Q: The target is the large ribosomal subunit protein eL22: MSKGSSGGGAMKGGKKKGATFVIDCSKPVEDKIMEIASLEKFLQERIKVGGKAGALGDSVTVTRDKTKITVTSDTTFSKRYLKYLTKKYLKKNNVRDWLRVISSNKDRNVYELRYFNIAENEAEEED

The starting binder is: EDRRIRRYRRAARRAEGDPDARQIFRRFMEAHEDYARVLAELRRSGGGDEELRRAYRRARFRRRVFKLPFRRIIRRHQ

Structure prediction before any mutation:
């Protein structure tokens, strides 16, 4: 009776749930610094599955909802890999000087694009 | 103001062979033109309402964001 385990996540028979990560781009998108569709396309083209970029199939899904990108994966896909690609995007689009990819304190599966160096840059650009 | 725009365009020509520089210059010039349009509207309206003032602050900030990489590329190609 007690050996008829019903709660064995460690039983290997349970399906591993897909990982879901979110990139909250609200601030730069609302400021018209960045277009959300541009980041979506970049991620769809650059995420590697089985060593092959852009071949997401059913393993990884990249979607957008207004100012947020959601990446869902049922394979090995790390939050750190998503951060790496997002930083690459910011550099390619020449906004890396203003934006950092920061883990949200509220939700560990969420990155936020936050501004930095604003005070220093404002001092340089006195009108 | 016209002198500043002419300097920017000359600098863009010096860096035209760099595809990153071309994107940066286009974005900055578009942001500058948008900023100028909103500023003109703000002046015509005598300070505007809160919605126009918010649009002005956003346009000014956006111009600032794109100006930073633009200035760095100008320095590199001087």
């Amino acid at each position: 009776m007690s050996k008829g385990s019903s709660g064995g996540g460690a039983m290997k028979g349970g399906k591993k749930k897909g990982a879901t990560f979110v990139i909250d781009c609200s601030k730069p998108v609302e400021d018209k610094i960045m277009e959300i569709a541009s980041l979506e396309k970049f991620l769809q083209e650059r995420i590697k599955v089985g060593g092959k970029a852009g071949a997401l199939g059913d393993s990884v899904t990249v979607t957008r909802d207004k100012t947020k990108i959601t990446v869902t994966s049922d394979t090995t896909f790390s939050k750190r890999y998503l951060k790496y690609l997002t930083k690459k995007y910011l550099k390619k689009n020449n906004v890396r000087d203003w934006l950092r990819v920061i883990s949200s304190n509220k939700d560990r599966n969420v990155y936020e694009l936050r501004y930095f160096n604003i005070a220093e840059n404002e001092a340089e650009e006195e009108d | 103001e016209d002198r500043r725009i002419r300097r920017y365009r000359r600098a863009a020509r010096r860096a035209e062979g760099d595809p990153d520089a071309r994107q940066i210059f286009r974005r900055f010039m578009e942001a500058h033109e948008d900023y100028a349009r909103v500023l003109a509207e703000l002046r015509r309206s005598g300070g505007g309402d809160e919605e126009l003032r918010r649009a002005y602050r956003r346009a000014r900030f956006r111009r600032r964001v794109f100006k930073l990489p633009f200035r760095r590329i100008i320095r590199r190609h001087q």

A: All structures and binding outcomes here come from computation, not measurement.

Q: What do the swaps Q23D and R63K do to the binder?

A: The design ranks lower, so the parent sequence stays. In binder helix 2, Q23 hydrogen-bonds to target N94, a bond the shorter aspartate loses. In helix 3, R63 only grazes the target's acidic tail, while K63 forms a salt bridge with D127 there. The lost bond may outweigh that gain, though neither swap is tested alone.

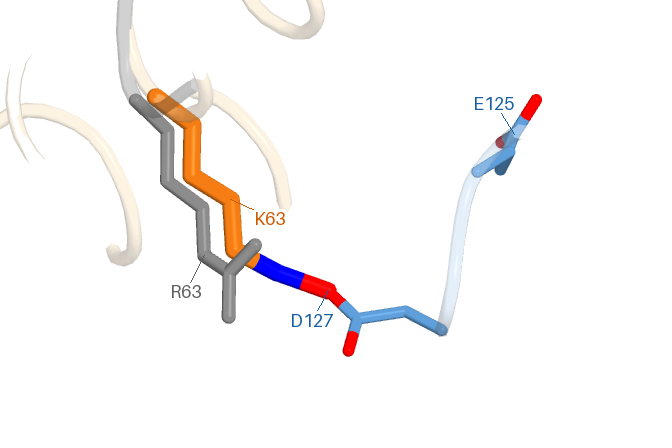
R63K near target E125 and D127, with the old side chain in gray, the new one in orange and target residues in blue. Only one of the repeated predictions is pictured each time, with dashes for its possible hydrogen bonds; a bond that most other predictions lack is treated as absent in the text.

Q: What about V65D with K67L, both in helix 3?

A: This ranks far lower, and no reliable placement of the binder emerges. In the parent sequence, V65 rests against target I33 and W98, and K67 pairs with target E125. Burying a charge against those hydrophobic side chains is probably costly, but the lysine's salt bridge is removed too.

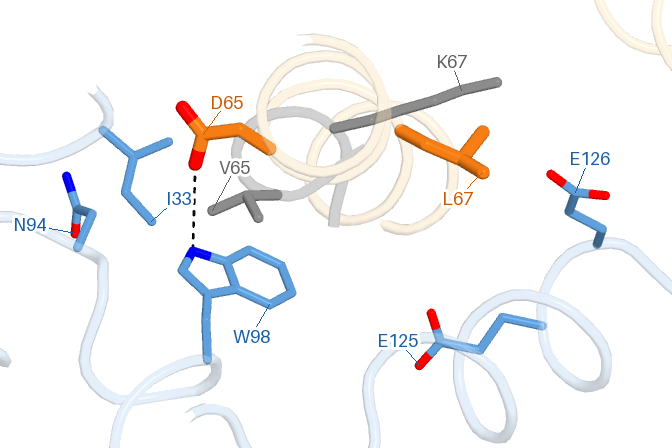
V65D and K67L with target I33, N94, W98, E125 and E126.

Q: And P69T, further along that helix?

A: It is expected to be a stronger binder and becomes the parent sequence. Proline hardly reaches target N94, whereas threonine sits against it and hydrogen-bonds to target W98. Nearby contacts shift: binder D20 settles against N94, and binder V65 loses its backbone bond to W98. Threonine's hydroxyl plausibly suits this partly polar spot, and removing proline may also relax the helix.

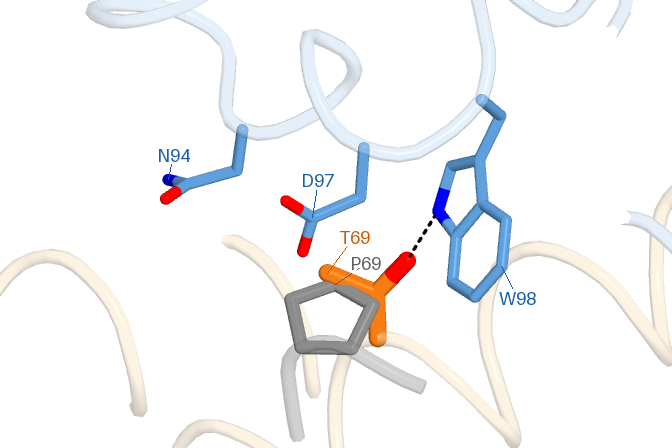
P69T with target N94, D97 and W98.

Q: How do D20L in helix 2 and R64L in helix 3 fare?

A: The design ranks much lower. L20 still touches target N94 but cannot hydrogen-bond to it as D20 does. L64 lies against target E122, giving up the arginine's bond to the backbone of target A119. New contacts with target N121 apparently do not make up for putting leucines beside polar partners.

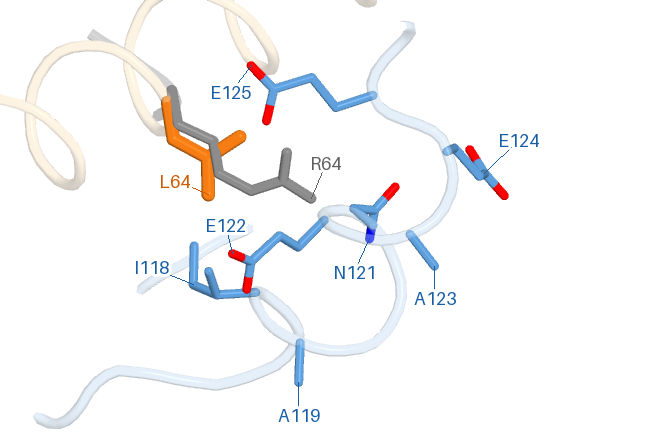
R64L with target I118, A119 and N121 through E125.

Q: What happens with V65I alone?

A: The ranking is about the same, and valine stays. Isoleucine meets the same target residues, I33 and W98, so the hydrophobic fit seems preserved. A salt bridge between binder R58 and target D31 disappears without evident cost.

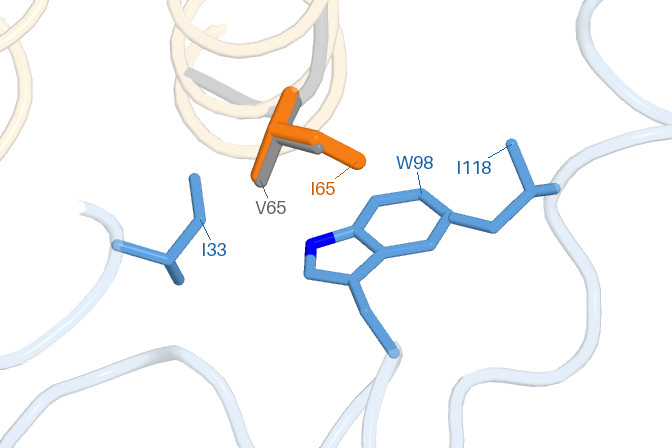
V65I with target I33, W98 and I118.

Q: What about R60K in helix 3?

A: It ranks level with the parent sequence and is not kept. R60 merely brushes target E125, and lysine keeps the charge without a lasting contact, so little seems at stake.

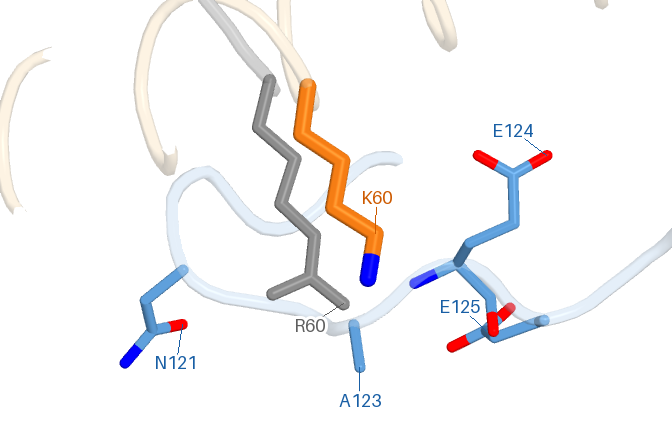
R60K with target N121, A123, E124 and E125.

Q: How does F61S with K67E turn out?

A: A far weaker binder is expected, with no dependable model of the complex. The ring of F61, in helix 3, lies against target D31, Y115, I118 and E120, a surface serine is too small to cover. K67 has no stable partner in this parent sequence, but glutamate there could repel the target's acidic tail, so both swaps may contribute.

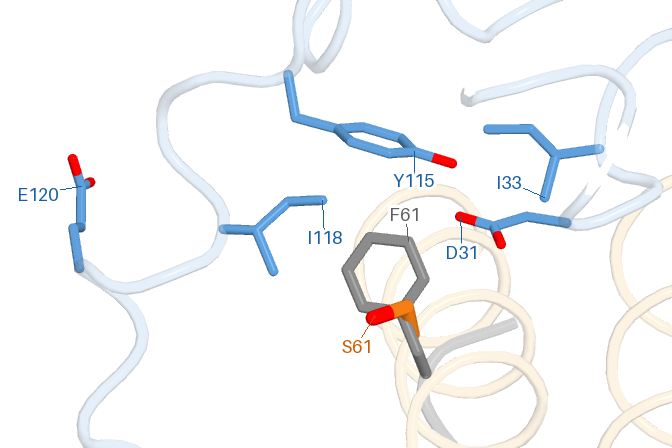
F61S with target D31, I33, Y115, I118 and E120.

Q: And R4L with A15L, in helix 1?

A: This design ranks higher, and both swaps enter the parent sequence. Neither position holds on to the target before or after, so the contacts do not explain the gain. The leucines might steady the binder's own fold.

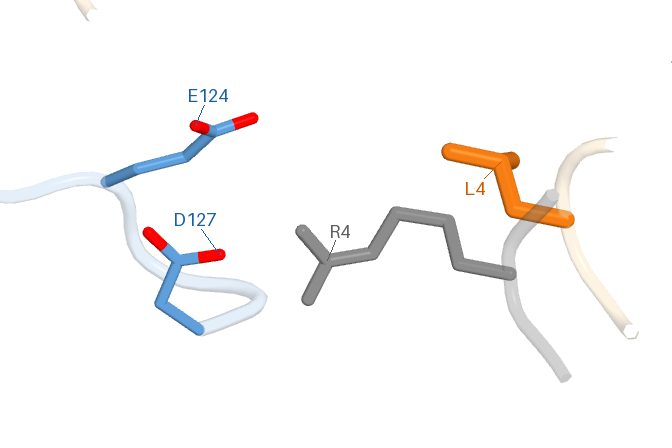
R4L with target E124 and D127.

Q: What does V65F do?

A: The ranking hardly moves, and the parent sequence keeps valine. Here V65 touches target I33 and I118, and phenylalanine adds target V95, W98 and Y115, while binder T69 loses its contact with target N94. The site appears to accept larger hydrophobic side chains without rewarding them.

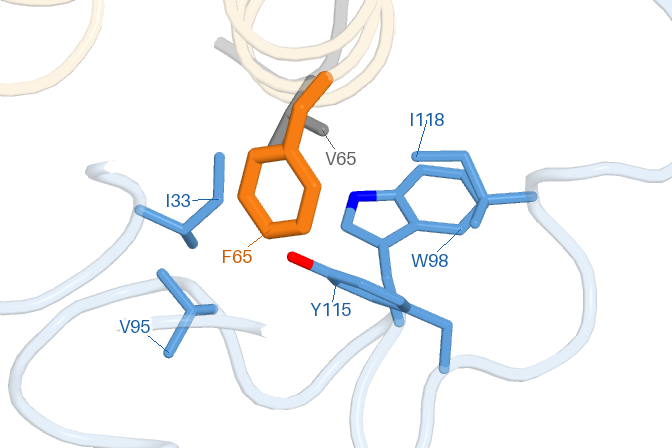
V65F with target I33, V95, W98, Y115 and I118.

Q: What about D20S and R27M, both in helix 2?

A: The design ranks about equally and is not carried forward. Serine preserves the hydrogen bond that D20 makes to target N94. Methionine loses R27's bonds to the backbone of target I33 and N93, which suggests they are dispensable, at least alongside S20.

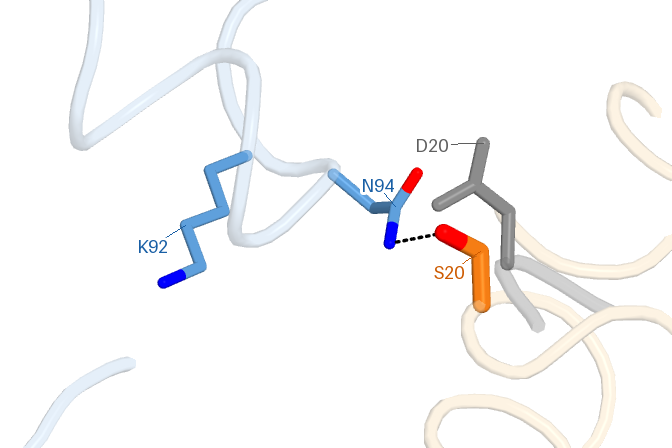
D20S with target K92 and N94.

Q: How about Q23F with R72K?

A: That is expected to be a weaker binder. Phenylalanine only skims target N93 and N94, losing glutamine's hydrogen bond to N94, and binder R27 lets go of the target I33 backbone. In helix 3, K72 retains the arginine's contact with target W98 and its salt bridge with target D97. Position 23 is thus the likelier cause, though it is not isolated.

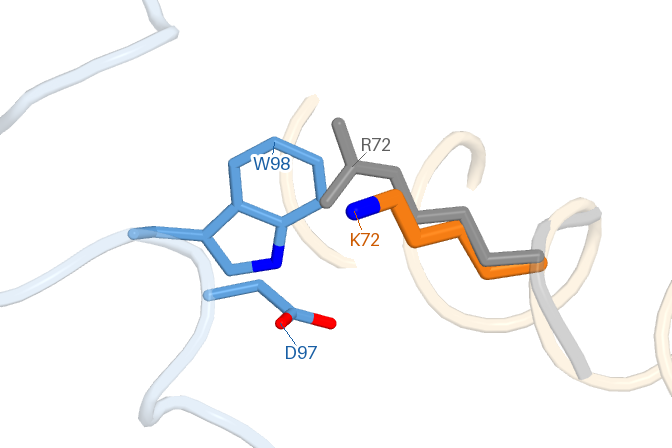
R72K with target D97 and W98.

Q: And R63M in helix 3?

A: There is no real change in rank, so arginine stays. Methionine drops R63's salt bridge with target E124 and finds no replacement. That pairing with the acidic tail seems to contribute little.

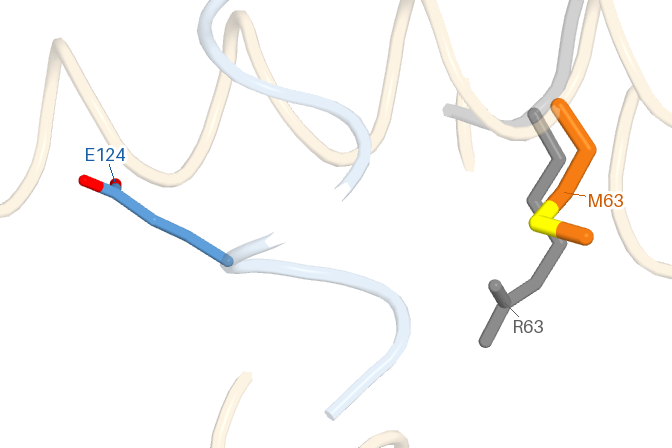
R63M with target E124.

Q: What happens with R62L, next door?

A: It ranks far lower, and the binder can no longer be placed with confidence. R62 lies along target K32 and I33 and hydrogen-bonds to the K32 backbone. Leucine is shorter and has no side-chain donor, so this lone swap suggests that the arginine's reach and bonding anchor the interface.

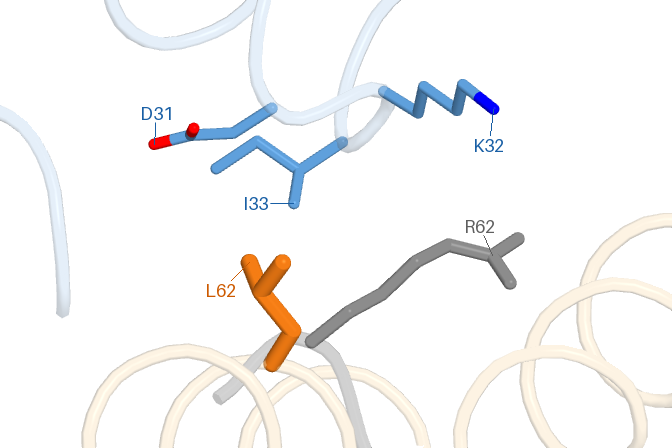
R62L with target D31, K32 and I33.

Q: What about F61L with K67L?

A: The design ranks below the parent sequence. L61 keeps target Y115 and I118 but loses the ring's contacts with target D31 and E120. L67 gives up the salt bridges that K67 now makes with target E124 and E126. Either loss could be responsible.

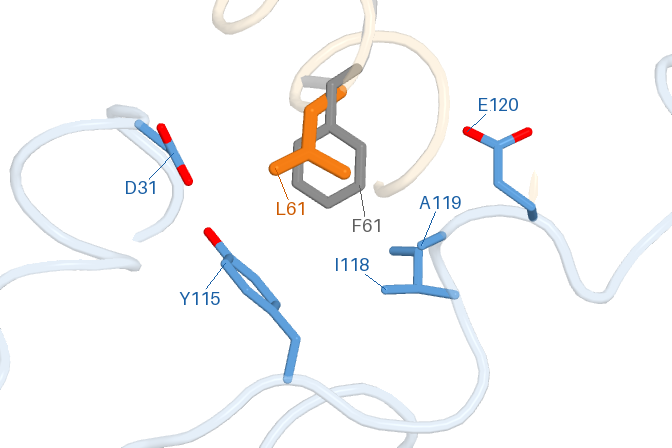
F61L with target D31, Y115, I118, A119 and E120.

Q: How do F66L and R71A fare in helix 3?

A: A weaker binder is expected. F66 leans against target I33, which the smaller leucine fails to hold, and binder R58 loses a bond to the target E30 backbone. Position 71 has no lasting partner either way, so the missing ring is the more obvious suspect, although R71A could act through the fold.

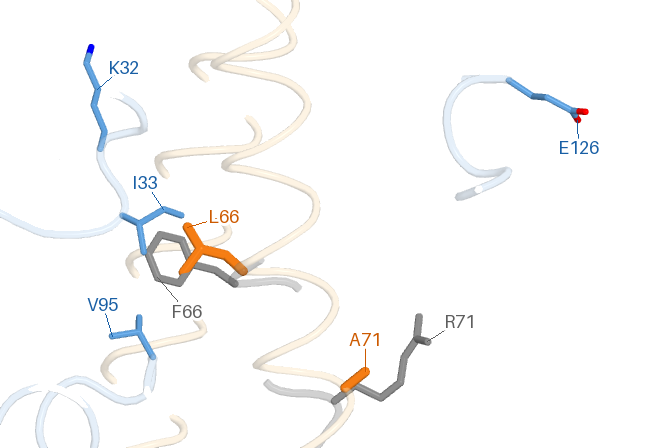
F66L and R71A with target K32, I33, V95 and E126.

Q: And F61L with K67M?

A: This ranks lower as well. L61 touches target D31, Y115 and I118 but misses E120, and methionine lacks the lysine's salt bridges to target E124 and E126. Leucine may be a partial substitute for the ring, but every swap at 61 comes with one at 67, so their effects cannot be separated.

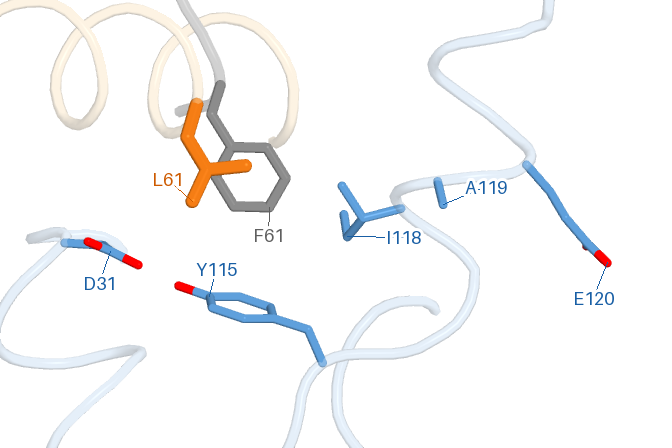
F61L with target D31, Y115, I118, A119 and E120.

Q: What do D2S in helix 1 and R26P in helix 2 do?

A: The design ranks higher and becomes the parent sequence. Neither position engages the target before or after, but binder Q23 gains a hydrogen bond to the target K92 backbone. Proline tends to disrupt helices and might reposition nearby Q23, though the contacts cannot show which swap helps.

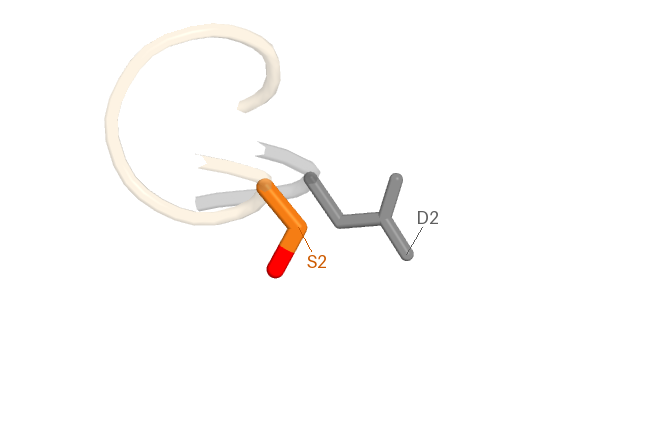
D2S, with no target residue close enough to be drawn.

Q: Which design is best overall?

A: The one carrying D2S, R4L, A15L, R26P and P69T, which ranks far above the start and has a confidently predicted interface. Its sequence is: ESRLIRRYRRAARRLEGDPDARQIFPRFMEAHEDYARVLAELRRSGGGDEELRRAYRRARFRRRVFKLTFRRIIRRHQ

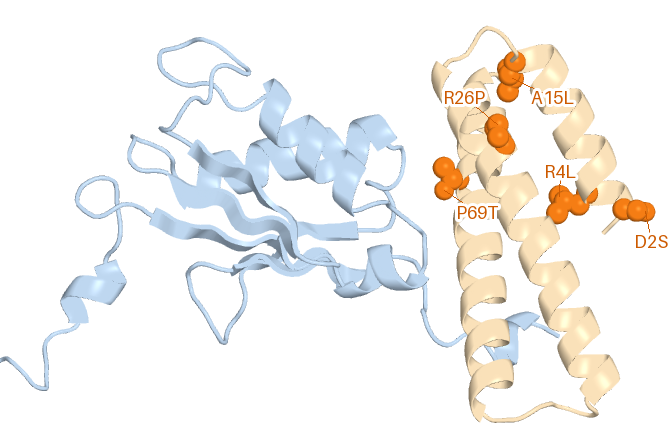
The final complex, with the target in pale blue, the binder in pale orange and side chains that differ from the start as orange spheres.

Q: What does this target want from a binder?

A: The predictions favor a hydrophobic center on helix 3, covering target I33, W98, Y115 and I118. That means phenylalanine at binder positions 61 and 66, and valine, isoleucine or phenylalanine at 65.

Around that center they favor polar partners. The clearest cases, each tested alone, are arginine at 62, bonding to the target K32 backbone, and threonine at 69, bonding to target W98. Paired swaps also point to glutamine at 23 and aspartate or serine at 20 for target N94, with arginine at 64 and a positive charge at 72 for target D97.

The predictions argue against leucine at 62 and, less directly, against a charge at 65, smaller side chains at 61 or 66, and losing the hydrogen bonds to N94. Salt bridges to the target's acidic tail look less dependable: the one from 63 appears expendable, while the value of lysine at 67 remains unresolved.